User: The target is Non-specific lipid-transfer protein, from Alphaproteobacteria.
Target sequence: MSLTELTETVRGKVANSSISSIIKFDLGETGVIRIDGSQKPPAVDNEDGDADCTIKVSLDDFRDIMDGSQNAQMAFMMGKLKVEGDMGAAMQLAGAL
Starting antibody Fv, heavy then light chain: VH: QVQLQQSGPEVVKPGASVKMSCKASGYTFTDLFLHWVRQKPGQGLDWIGYIVAGDDETDYDEKFKGKATLTSDTSTSTAYMELSSLRSEDTAVYYCARSSDSFLLPLVLAYWGQGTLVTVSS VL: DIVMTQSPDSLAVSLGERVTMNCKSSQSVLDEDSGLDRLAWYQQKPGQSPKLLIYWNSLRASGVPDRFSGSGSGTDFTLTISSVQAEDVAVYYCQQFYSGVTFGGGTKLEIK

Predicted complex (target, then binder):
């Protein structure tokens, strides 16, 4: 699954969410997926910028979490997801993913 | 709504084993961690371990290894804990508790069952 | 591995008073990436199961009244009840989730 495909998957998953913060997935050299919750539905793009919270994860791990082949809570336990910044903003993603 | 319904109280003799259940509803049973916690009469909380039902991953506090065995049955959304070689000091209420819905909180016990009292008495 | 120590063991206060209770970890429970401590607080009312109050040291769980707040950092943590109410009679437990799960011994709150 490419960055473009993952971005569209994220857009679909957050479309009906109550996210109000700006949250960024940092996929390293692959790029970013940025969710802007100041808009309804949240705007999703690949432009790097300021965020209330950044979640660092590899492209491969993010793909496996998003397609359900890797348990998200276990992935966090294993250190595959790292949250920088406002944890409250990160918590807004809980039900969306 | 999330519910964890635990099996009824048990009275057993020293040396026996007991197997108790925790039936989950209101969420996808295989997505989240189910924890077990012991509370002896008048005392605090002792974490026993967790099971992740989807892949049967388990982890135990060291003092419960060999004592507690965690299993699950995904077809009935039920988790089980078996305690072996019971002694009088194992008399306690045993809780199951589910992790938070957040992927950030596998080790935070957001929803608790009502507890199962196990009494070990000669 | 990580020992959680709570103080005092018990306290009694009048309705409406501000209450603080302390929790100390034997080592840091700081999540360096987020800058928040991997600490939770639970309330157990008489005859009831524990109830989650606070996670990530300072974030209230859904439905928890504003009078409950968590603070502190590193190894020293505090639960505060800004104006104690009759229904707050309970034992309060802190819990680390940095390395496995460990609970503190609890602080019993009573109304005098």
């Amino acid at each position: 699954m490419s960055l473009t495909e993952l971005t569209e998957t994220v857009r679909g998953k957050v479309a009906n969410s109550s996210i109000s913060s700006i949250i960024k997935f940092d996929l390293g050299e692959t790029g970013v997926i940025r969710i802007d919750g100041s808009q309804k539905p949240p705007a999703v793009d690949n432009e790097d910028g300021d965020a209330d919270c950044t979640i660092k994860v590899s492209l491969d791990d993010f793909r496996d979490i998003m397609d359900g082949s890797q348990n998200a809570q276990m992935a966090f336990m294993m250190g595959k997801l790292k949250v920088e910044g406002d944890m409250g903003a990160a918590m807004q993603l809980a039900g969306a993913l | 709504q999330v519910q964890l319904q635990q099996s009824g109280p048990e009275v057993v003799k020293p040396g026996a084993s007991v197997k108790m259940s925790c039936k989950a509803s209101g969420y996808t049973f295989t997505d989240l961690f189910l924890h077990w916690v012991r509370q002896k009469p008048g005392q605090g909380l002792d974490w026993i371990g967790y099971i992740v039902a989807g892949d049967d991953e388990t982890d135990y506090d060291e003092k419960f290894k060999g004592k507690a065995t965690l299993t699950s049955d995904t077809s009935t959304s039920t988790a089980y804990m078996e305690l072996s070689s019971l002694r009088s000091e194992d008399t306690a209420v045993y809780y199951c508790a589910r992790s938070s819905d957040s992927f950030l909180l596998p080790l935070v016990l957001a929803y608790w069952g009502q507890g199962t009292l196990v009494t070990v008495s000669s | 591995d990580i020992v959680m120590t709570q103080s005092p063991d018990s306290l009694a206060v009048s309705l409406g008073e501000r209450v603080t209770m302390n929790c100390k970890s034997s080592q840091s429970v700081l999540d360096e990436d987020s800058g928040l401590d991997r600490l939770a607080w639970y309330q157990q009312k008489p005859g009831q199961s524990p109830k989650l109050l606070i996670y990530w040291n300072s974030l209230r769980a859904s439905g928890v009244p504003d009078r409950f707040s968590g603070s502190g950092s590193g190894t020293d943590f505090t639960l505060t009840i800004s104006s104690v109410q009759a229904e707050d009679v309970a034992v309060y437990y802190c819990q680390q989730f940095y390395s496995g799960v460990t609970f503190g011994g609890g602080t019993k709150l009573e109304i005098k």
The structures and binding outcomes discussed here all come from computer prediction; none has been measured.

User: Numbering runs straight along each chain. What is the expected binding outcome of H:Phe103→Trp, in CDR-H3?

Advisor: Probably improved binding, so the edit is carried forward. H:Phe103 packs on the target's Ala72 and Leu81. H:Trp103 keeps both and also reaches Phe25, Phe62, Ile65, Met66 and Leu97. The likely reason is size: a larger aromatic ring covers more of a greasy patch.

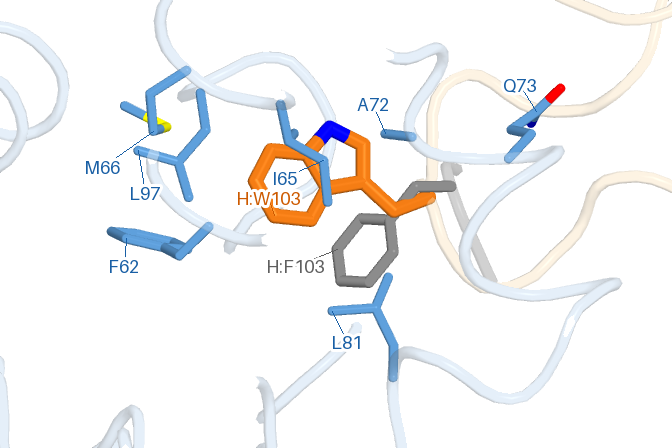
Close-up of H:Phe103→Trp, with the old side chain in gray, the new one in orange and target residues including Phe62, Ile65, Met66 and Leu81 in blue. These views use one predicted model apiece and draw its polar contacts as dashes; only those that persist from model to model count as bonds in the text.

User: Take a double mutant of that design: H:Ser100→Gly in CDR-H3 with L:Tyr55→Phe, a framework position. Would it bind the target less well than the best design so far?

Advisor: No, about as well, by prediction; the best design stays as it was. H:Gly100 still makes the backbone hydrogen bond to the target's Gln73 that H:Ser100 made, and L:Phe55 still packs on Met91 as the tyrosine did. Neither the serine side chain nor the tyrosine hydroxyl seems to be needed, though the two edits were only tried together here.

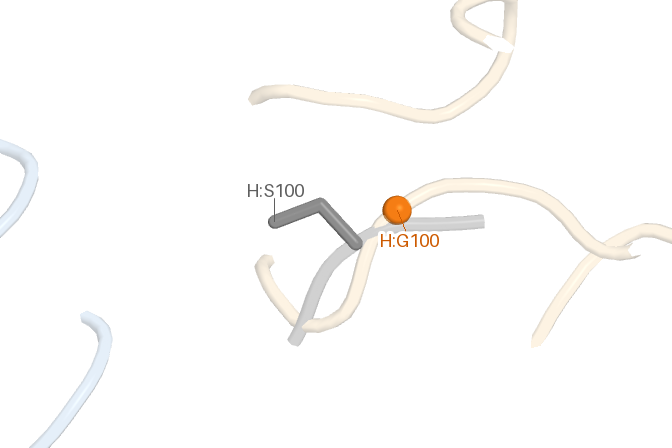
Close-up of H:Ser100→Gly, where no target residue is near enough to be drawn.

User: How would you characterise the impact of L:Tyr55→Arg on the bound state?

Advisor: The bound state is predicted to be essentially unaltered, and the edit is not kept. L:Arg55 rests on the target's Met91, just as L:Tyr55 does. The long arginine chain can probably replace the ring's modest contact, while its charge finds no partner in the model.

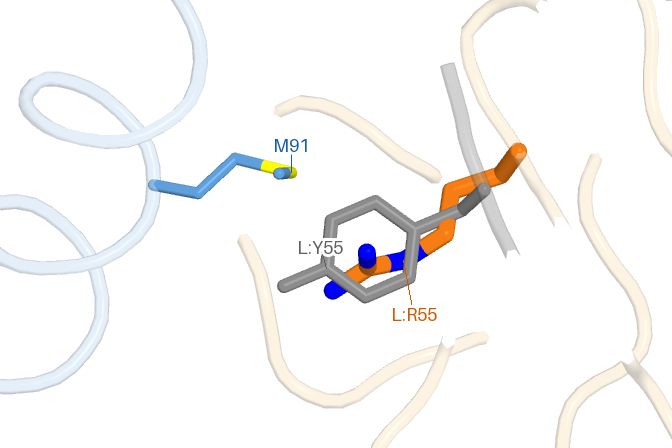
Close-up of L:Tyr55→Arg beside the target's Met91.

User: Would H:Glu57→Ser in CDR-H2, together with H:Ser100→Gly, likely compromise the hold of the binder on the target?

Advisor: Unlikely; the predicted hold stays about the same, and the best design is unchanged. H:Glu57 packs on the target's Met74, and the shorter H:Ser57 scarcely reaches it. H:Gly100 again keeps its backbone hydrogen bond to Gln73. The glutamate's contact with a nonpolar methionine is probably worth little, though the paired edit leaves some doubt.

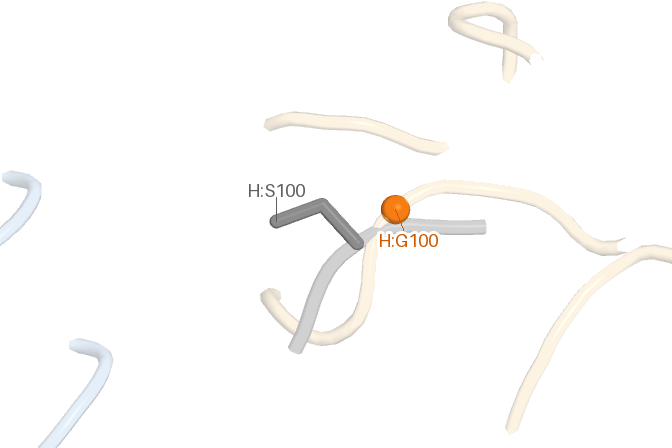
Close-up of H:Ser100→Gly in this double mutant, with no target residue near enough to be drawn.

User: What is the expected binding outcome of H:Val52→Leu in CDR-H2 combined with L:Leu36→Ala in CDR-L1?

Advisor: Probably improved binding, and both edits are carried forward. H:Val52 only grazes the target's Asn71 and Met74, whereas H:Leu52 packs on both. L:Ala36 still touches Met87, as L:Leu36 did, despite being smaller. The longer leucine is a plausible source of the gain, but no mutant separates the two edits.

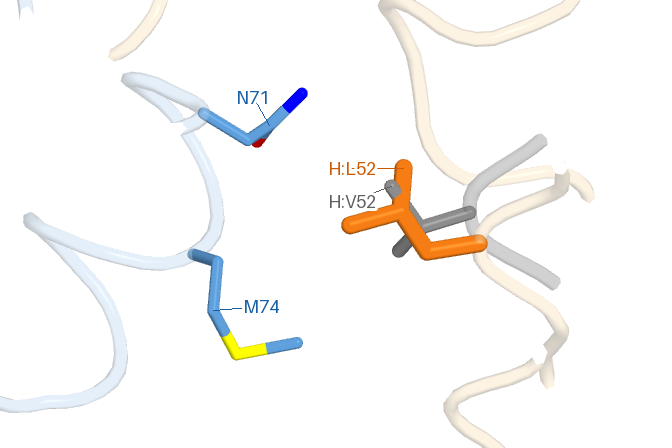
Close-up of H:Val52→Leu near the target's Asn71 and Met74.

User: Would a mutant with H:Tyr50→Asn in CDR-H2 and H:Ser99→Tyr in CDR-H3 bind the target less well than the best design so far?

Advisor: Yes, far less well, according to the prediction, so neither edit is kept. H:Tyr50 packs on the target's Met77; H:Asn50 has no steady contact. H:Tyr99 keeps the hydrogen bond to Gln73 made by H:Ser99 and packs there too, yet H:Leu32 and H:Phe33 lose their hold on that same glutamine. Swapping an aromatic ring for a small polar group beside methionine may hurt, and so may the new bulk at 99; the pair cannot be untangled.

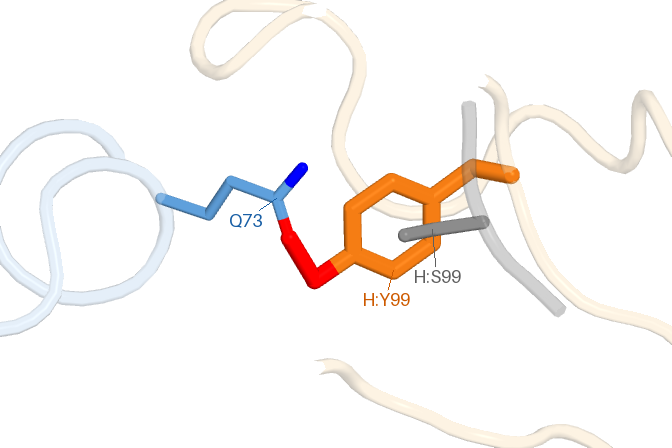
Close-up of H:Ser99→Tyr beside the target's Gln73.

User: How would you characterise the impact of L:Leu59→Phe, in CDR-L2, on the bound state?

Advisor: The bound state is predicted to be about the same, and the leucine stays. L:Leu59 packs on the target's Gly88; L:Phe59 does so too and adds Met87. Meanwhile, L:Trp56 loses Met91. That exchange of nonpolar contacts may explain why the larger ring brings no net benefit.

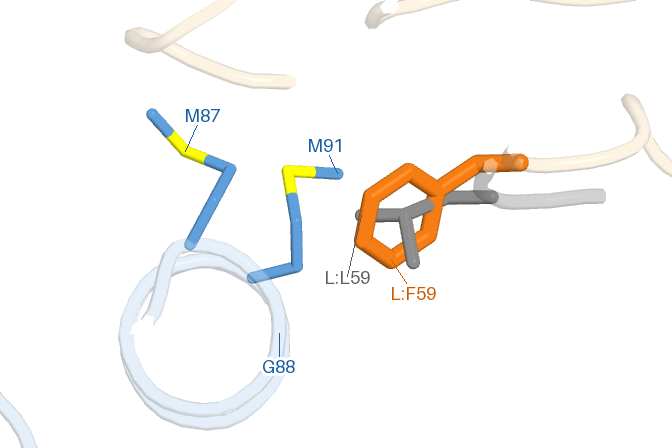
Close-up of L:Leu59→Phe near the target's Met87, Gly88 and Met91.

User: Would L:Asp37→Ser, in CDR-L1, likely compromise the hold of the binder on the target?

Advisor: Unlikely; the hold probably stays the same, and the edit is not carried forward. Neither L:Asp37 nor L:Ser37 makes a steady contact with the target. Removing a negative charge here probably matters little because the side chain has no partner to lose.

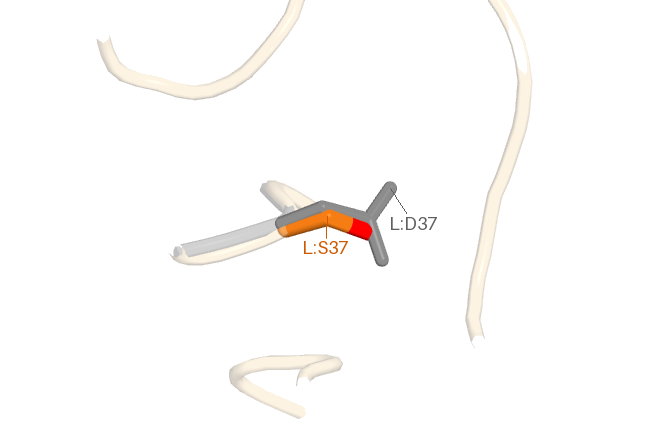
Close-up of L:Asp37→Ser, with no target residue near enough to be drawn.

User: What is the expected binding outcome of H:Ser102→Lys, in CDR-H3?

Advisor: Probably unchanged binding, so the best design keeps its serine. The contact at this position is a backbone hydrogen bond to the target's Gln73, and H:Lys102 still makes it. Since the backbone does the work, the side chain can apparently become long and charged without a predicted cost.

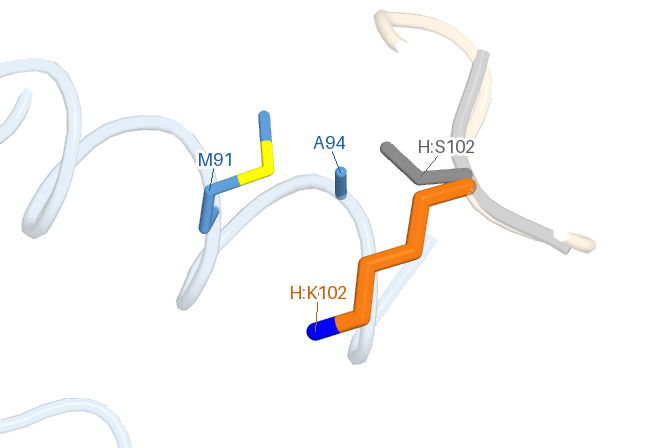
Close-up of H:Ser102→Lys, with the target's Met91 and Ala94 nearby.

User: Would the L:Trp56→Tyr mutant, changed in CDR-L2, bind the target less well than the best design so far?

Advisor: No, about as well, as far as the models can tell, and the tryptophan stays. L:Trp56 packs on the target's Met87 and Met91; L:Tyr56 keeps only Met87. A smaller aromatic ring still offers a nonpolar face to Met87, which may be enough here.

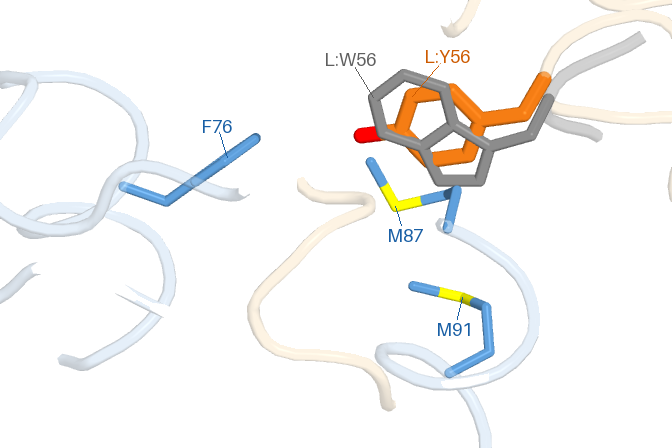
Close-up of L:Trp56→Tyr near the target's Phe76, Met87 and Met91.

User: How would you characterise the impact of L:Ser34→Met, in CDR-L1, on the bound state?

Advisor: The bound state is predicted to be stabilised, and the edit is carried forward. L:Ser34 packs on the target's Val83, while L:Met34 packs on both Val83 and Met87. This is a single edit, so the gain belongs to it. A longer, nonpolar side chain probably suits these nonpolar neighbours better than a small polar one.

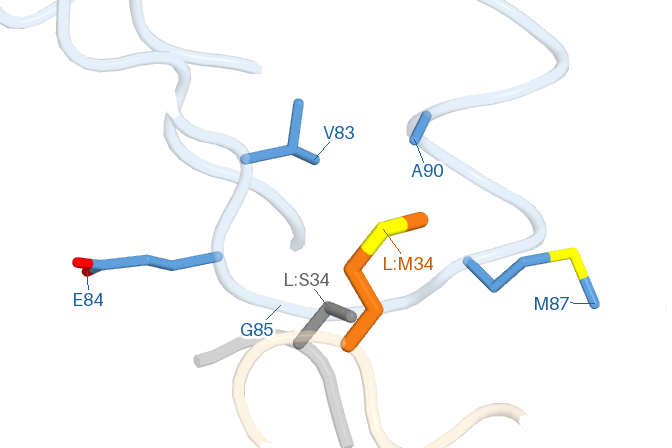
Close-up of L:Ser34→Met near the target's Val83 and Met87.

User: Would H:Ser102→Thr plus L:Met34→Tyr likely compromise the hold of the binder on the target?

Advisor: Yes, it is predicted to weaken it severely, and the best design stays put. Oddly, both new residues gain contacts: H:Thr102 keeps its backbone hydrogen bond to Gln73 and packs on Met91 and Ala94, while L:Tyr34 adds Phe76 to Val83 and Met87. But L:Asp33 loses its packing on Glu84 and its backbone hydrogen bond with Gly85. The added bulk may disturb that neighbouring stretch, though the contacts do not settle which edit is to blame.

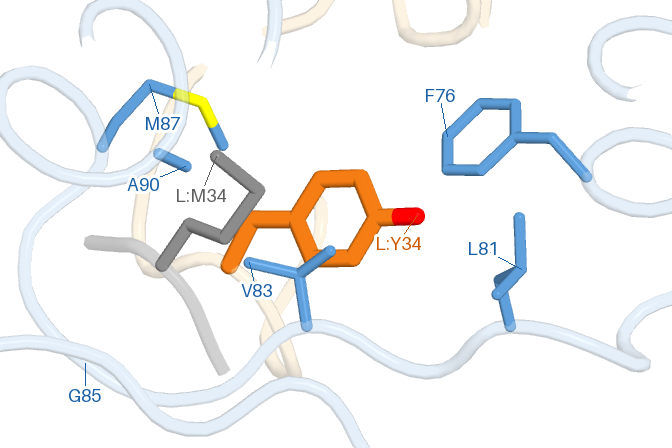
Close-up of L:Met34→Tyr near the target's Phe76, Val83, Gly85 and Met87.

User: What is the expected binding outcome of H:Ser100→Arg with H:Pro106→Val, both in CDR-H3?

Advisor: Probably much diminished binding, so neither is kept. H:Arg100 retains the backbone hydrogen bond to the target's Gln73. H:Pro106 packs on Gln73, Phe76 and Met77, but H:Val106 loses Phe76, as does L:Arg38. The large, charged arginine may also fit poorly where glycine was tolerated; the data cannot divide the loss between the edits.

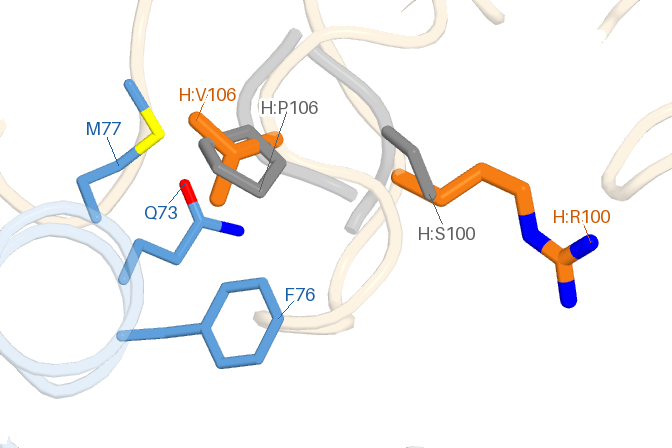
Close-up of H:Ser100→Arg and H:Pro106→Val near the target's Gln73, Phe76 and Met77.

User: Would a mutant carrying H:Thr30→Phe and H:Leu32→Ile, both in CDR-H1, bind the target less well than the best design so far?

Advisor: Yes, far less well in the prediction, and both edits are dropped. H:Thr30 makes a backbone hydrogen bond to the target's Asn71; H:Phe30 has no steady contact. H:Leu32 packs on Gln73, which H:Ile32 hardly meets, and H:Phe33 loses its backbone hydrogen bond to Gln73. The changed side-chain shapes may shift the loop, but the edits' separate shares are unknown.

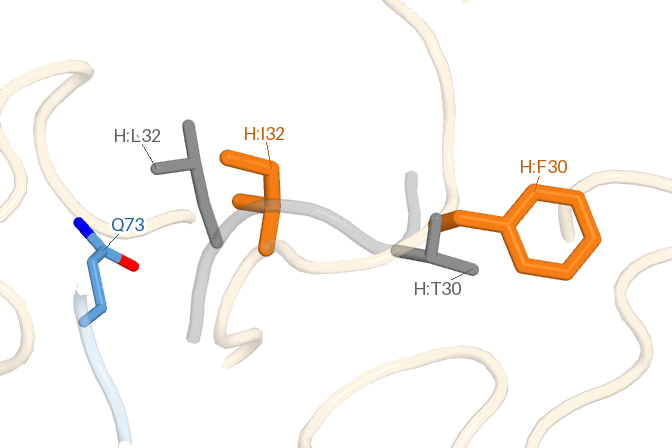
Close-up of H:Thr30→Phe and H:Leu32→Ile near the target's Gln73.

User: How would you characterise the impact of H:Asp55→Gln, in CDR-H2, on the bound state?

Advisor: The bound state is predicted to be practically unaltered, and the aspartate remains. Both H:Asp55 and H:Gln55 only skim the target's Asn71. With so little contact at stake, losing the negative charge probably has little effect.

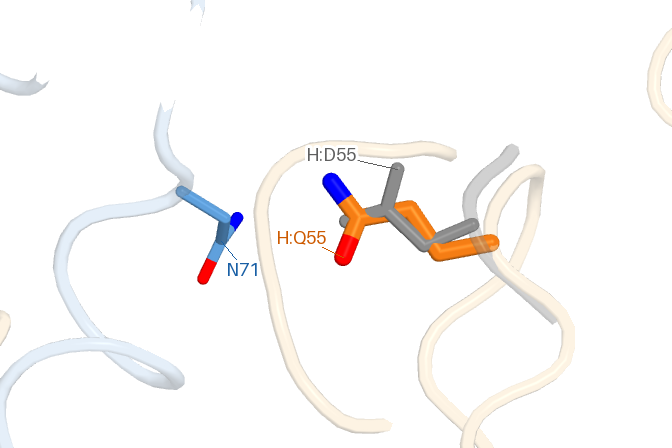
Close-up of H:Asp55→Gln near the target's Asn71.

User: Would H:Ser102→Ala together with H:Pro106→Lys, again in CDR-H3, likely compromise the hold of the binder on the target?

Advisor: Yes, very likely, and by a large margin; the best design is kept. Before the edits, H:Ser102 makes its backbone hydrogen bond to Gln73, and H:Pro106 packs on Gln73, Phe76 and Met77. Afterwards the prediction settles on no reliable placement, so there are no new contacts to interpret. A charged lysine beside phenylalanine and methionine is a reasonable suspect, but the pairing leaves that unproven.

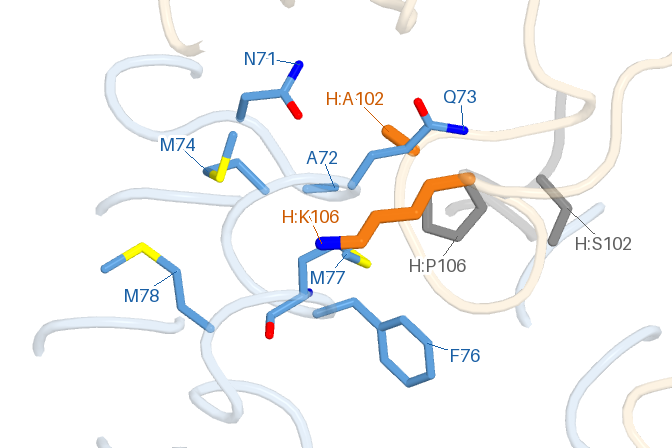
Close-up of H:Ser102→Ala and H:Pro106→Lys, laid onto the earlier design's pose, near the target's Gln73, Phe76 and Met77.

User: What is the expected binding outcome of L:Ala36→Ser, in CDR-L1?

Advisor: Probably unchanged binding, so the alanine stays. L:Ser36 packs on the target's Met87 as L:Ala36 does. The two side chains are similarly small, which probably explains the tolerance, even though H:Leu104 loses its contact with Ala94.

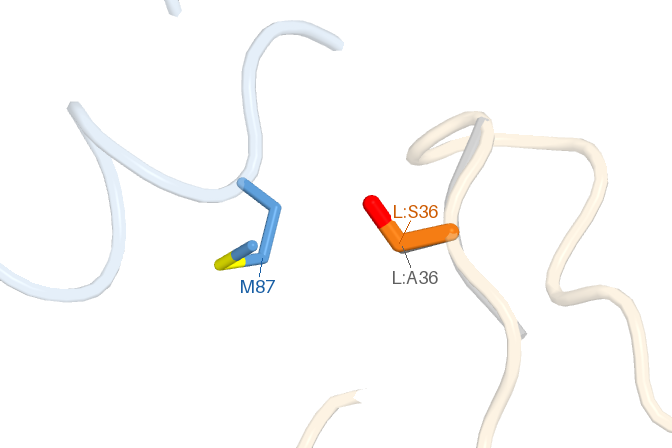
Close-up of L:Ala36→Ser beside the target's Met87.

User: Which design stands as the overall best?

Advisor: The one carrying H:Phe103→Trp, H:Val52→Leu, L:Leu36→Ala and L:Ser34→Met. It is predicted to bind far better than the start.
Final design, heavy then light chain: VH: QVQLQQSGPEVVKPGASVKMSCKASGYTFTDLFLHWVRQKPGQGLDWIGYILAGDDETDYDEKFKGKATLTSDTSTSTAYMELSSLRSEDTAVYYCARSSDSWLLPLVLAYWGQGTLVTVSS VL: DIVMTQSPDSLAVSLGERVTMNCKSSQSVLDEDMGADRLAWYQQKPGQSPKLLIYWNSLRASGVPDRFSGSGSGTDFTLTISSVQAEDVAVYYCQQFYSGVTFGGGTKLEIK

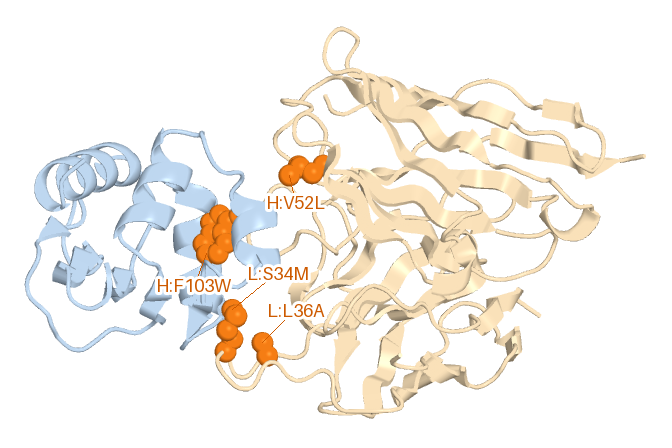
The whole final complex, with the target in pale blue, the binder in pale orange and the side chains that differ from the start as orange spheres.

User: So what does this target want from a binder?

Advisor: The predictions favor nonpolar side chains against its Phe76, Leu81, Val83, Met87 and Met91. H:103 wants a large aromatic, with tryptophan favored over phenylalanine. L:34 favors methionine over serine; tyrosine there came with a large loss, but alongside H:Ser102→Thr. Leucine at H:52 looks promising, though its gain arrived with L:Leu36→Ala.

Keep H:Pro106, since both mutants that replaced it fared far worse, each with a second edit. Be equally cautious with H:Tyr50, H:Ser99, H:Thr30 and H:Leu32, whose changes were also tested only in losing pairs. Around them, backbone hydrogen bonds to Asn71 and Gln73 help define the heavy chain's predicted footing.

There is more freedom at L:55, L:37 and H:55, where the swaps tried changed little. L:56 accepts tyrosine, L:59 phenylalanine and L:36 serine, without predicted gain. Avoid assuming that extra contacts mean tighter binding: the mutant with L:Tyr34 gained several and still fell far behind.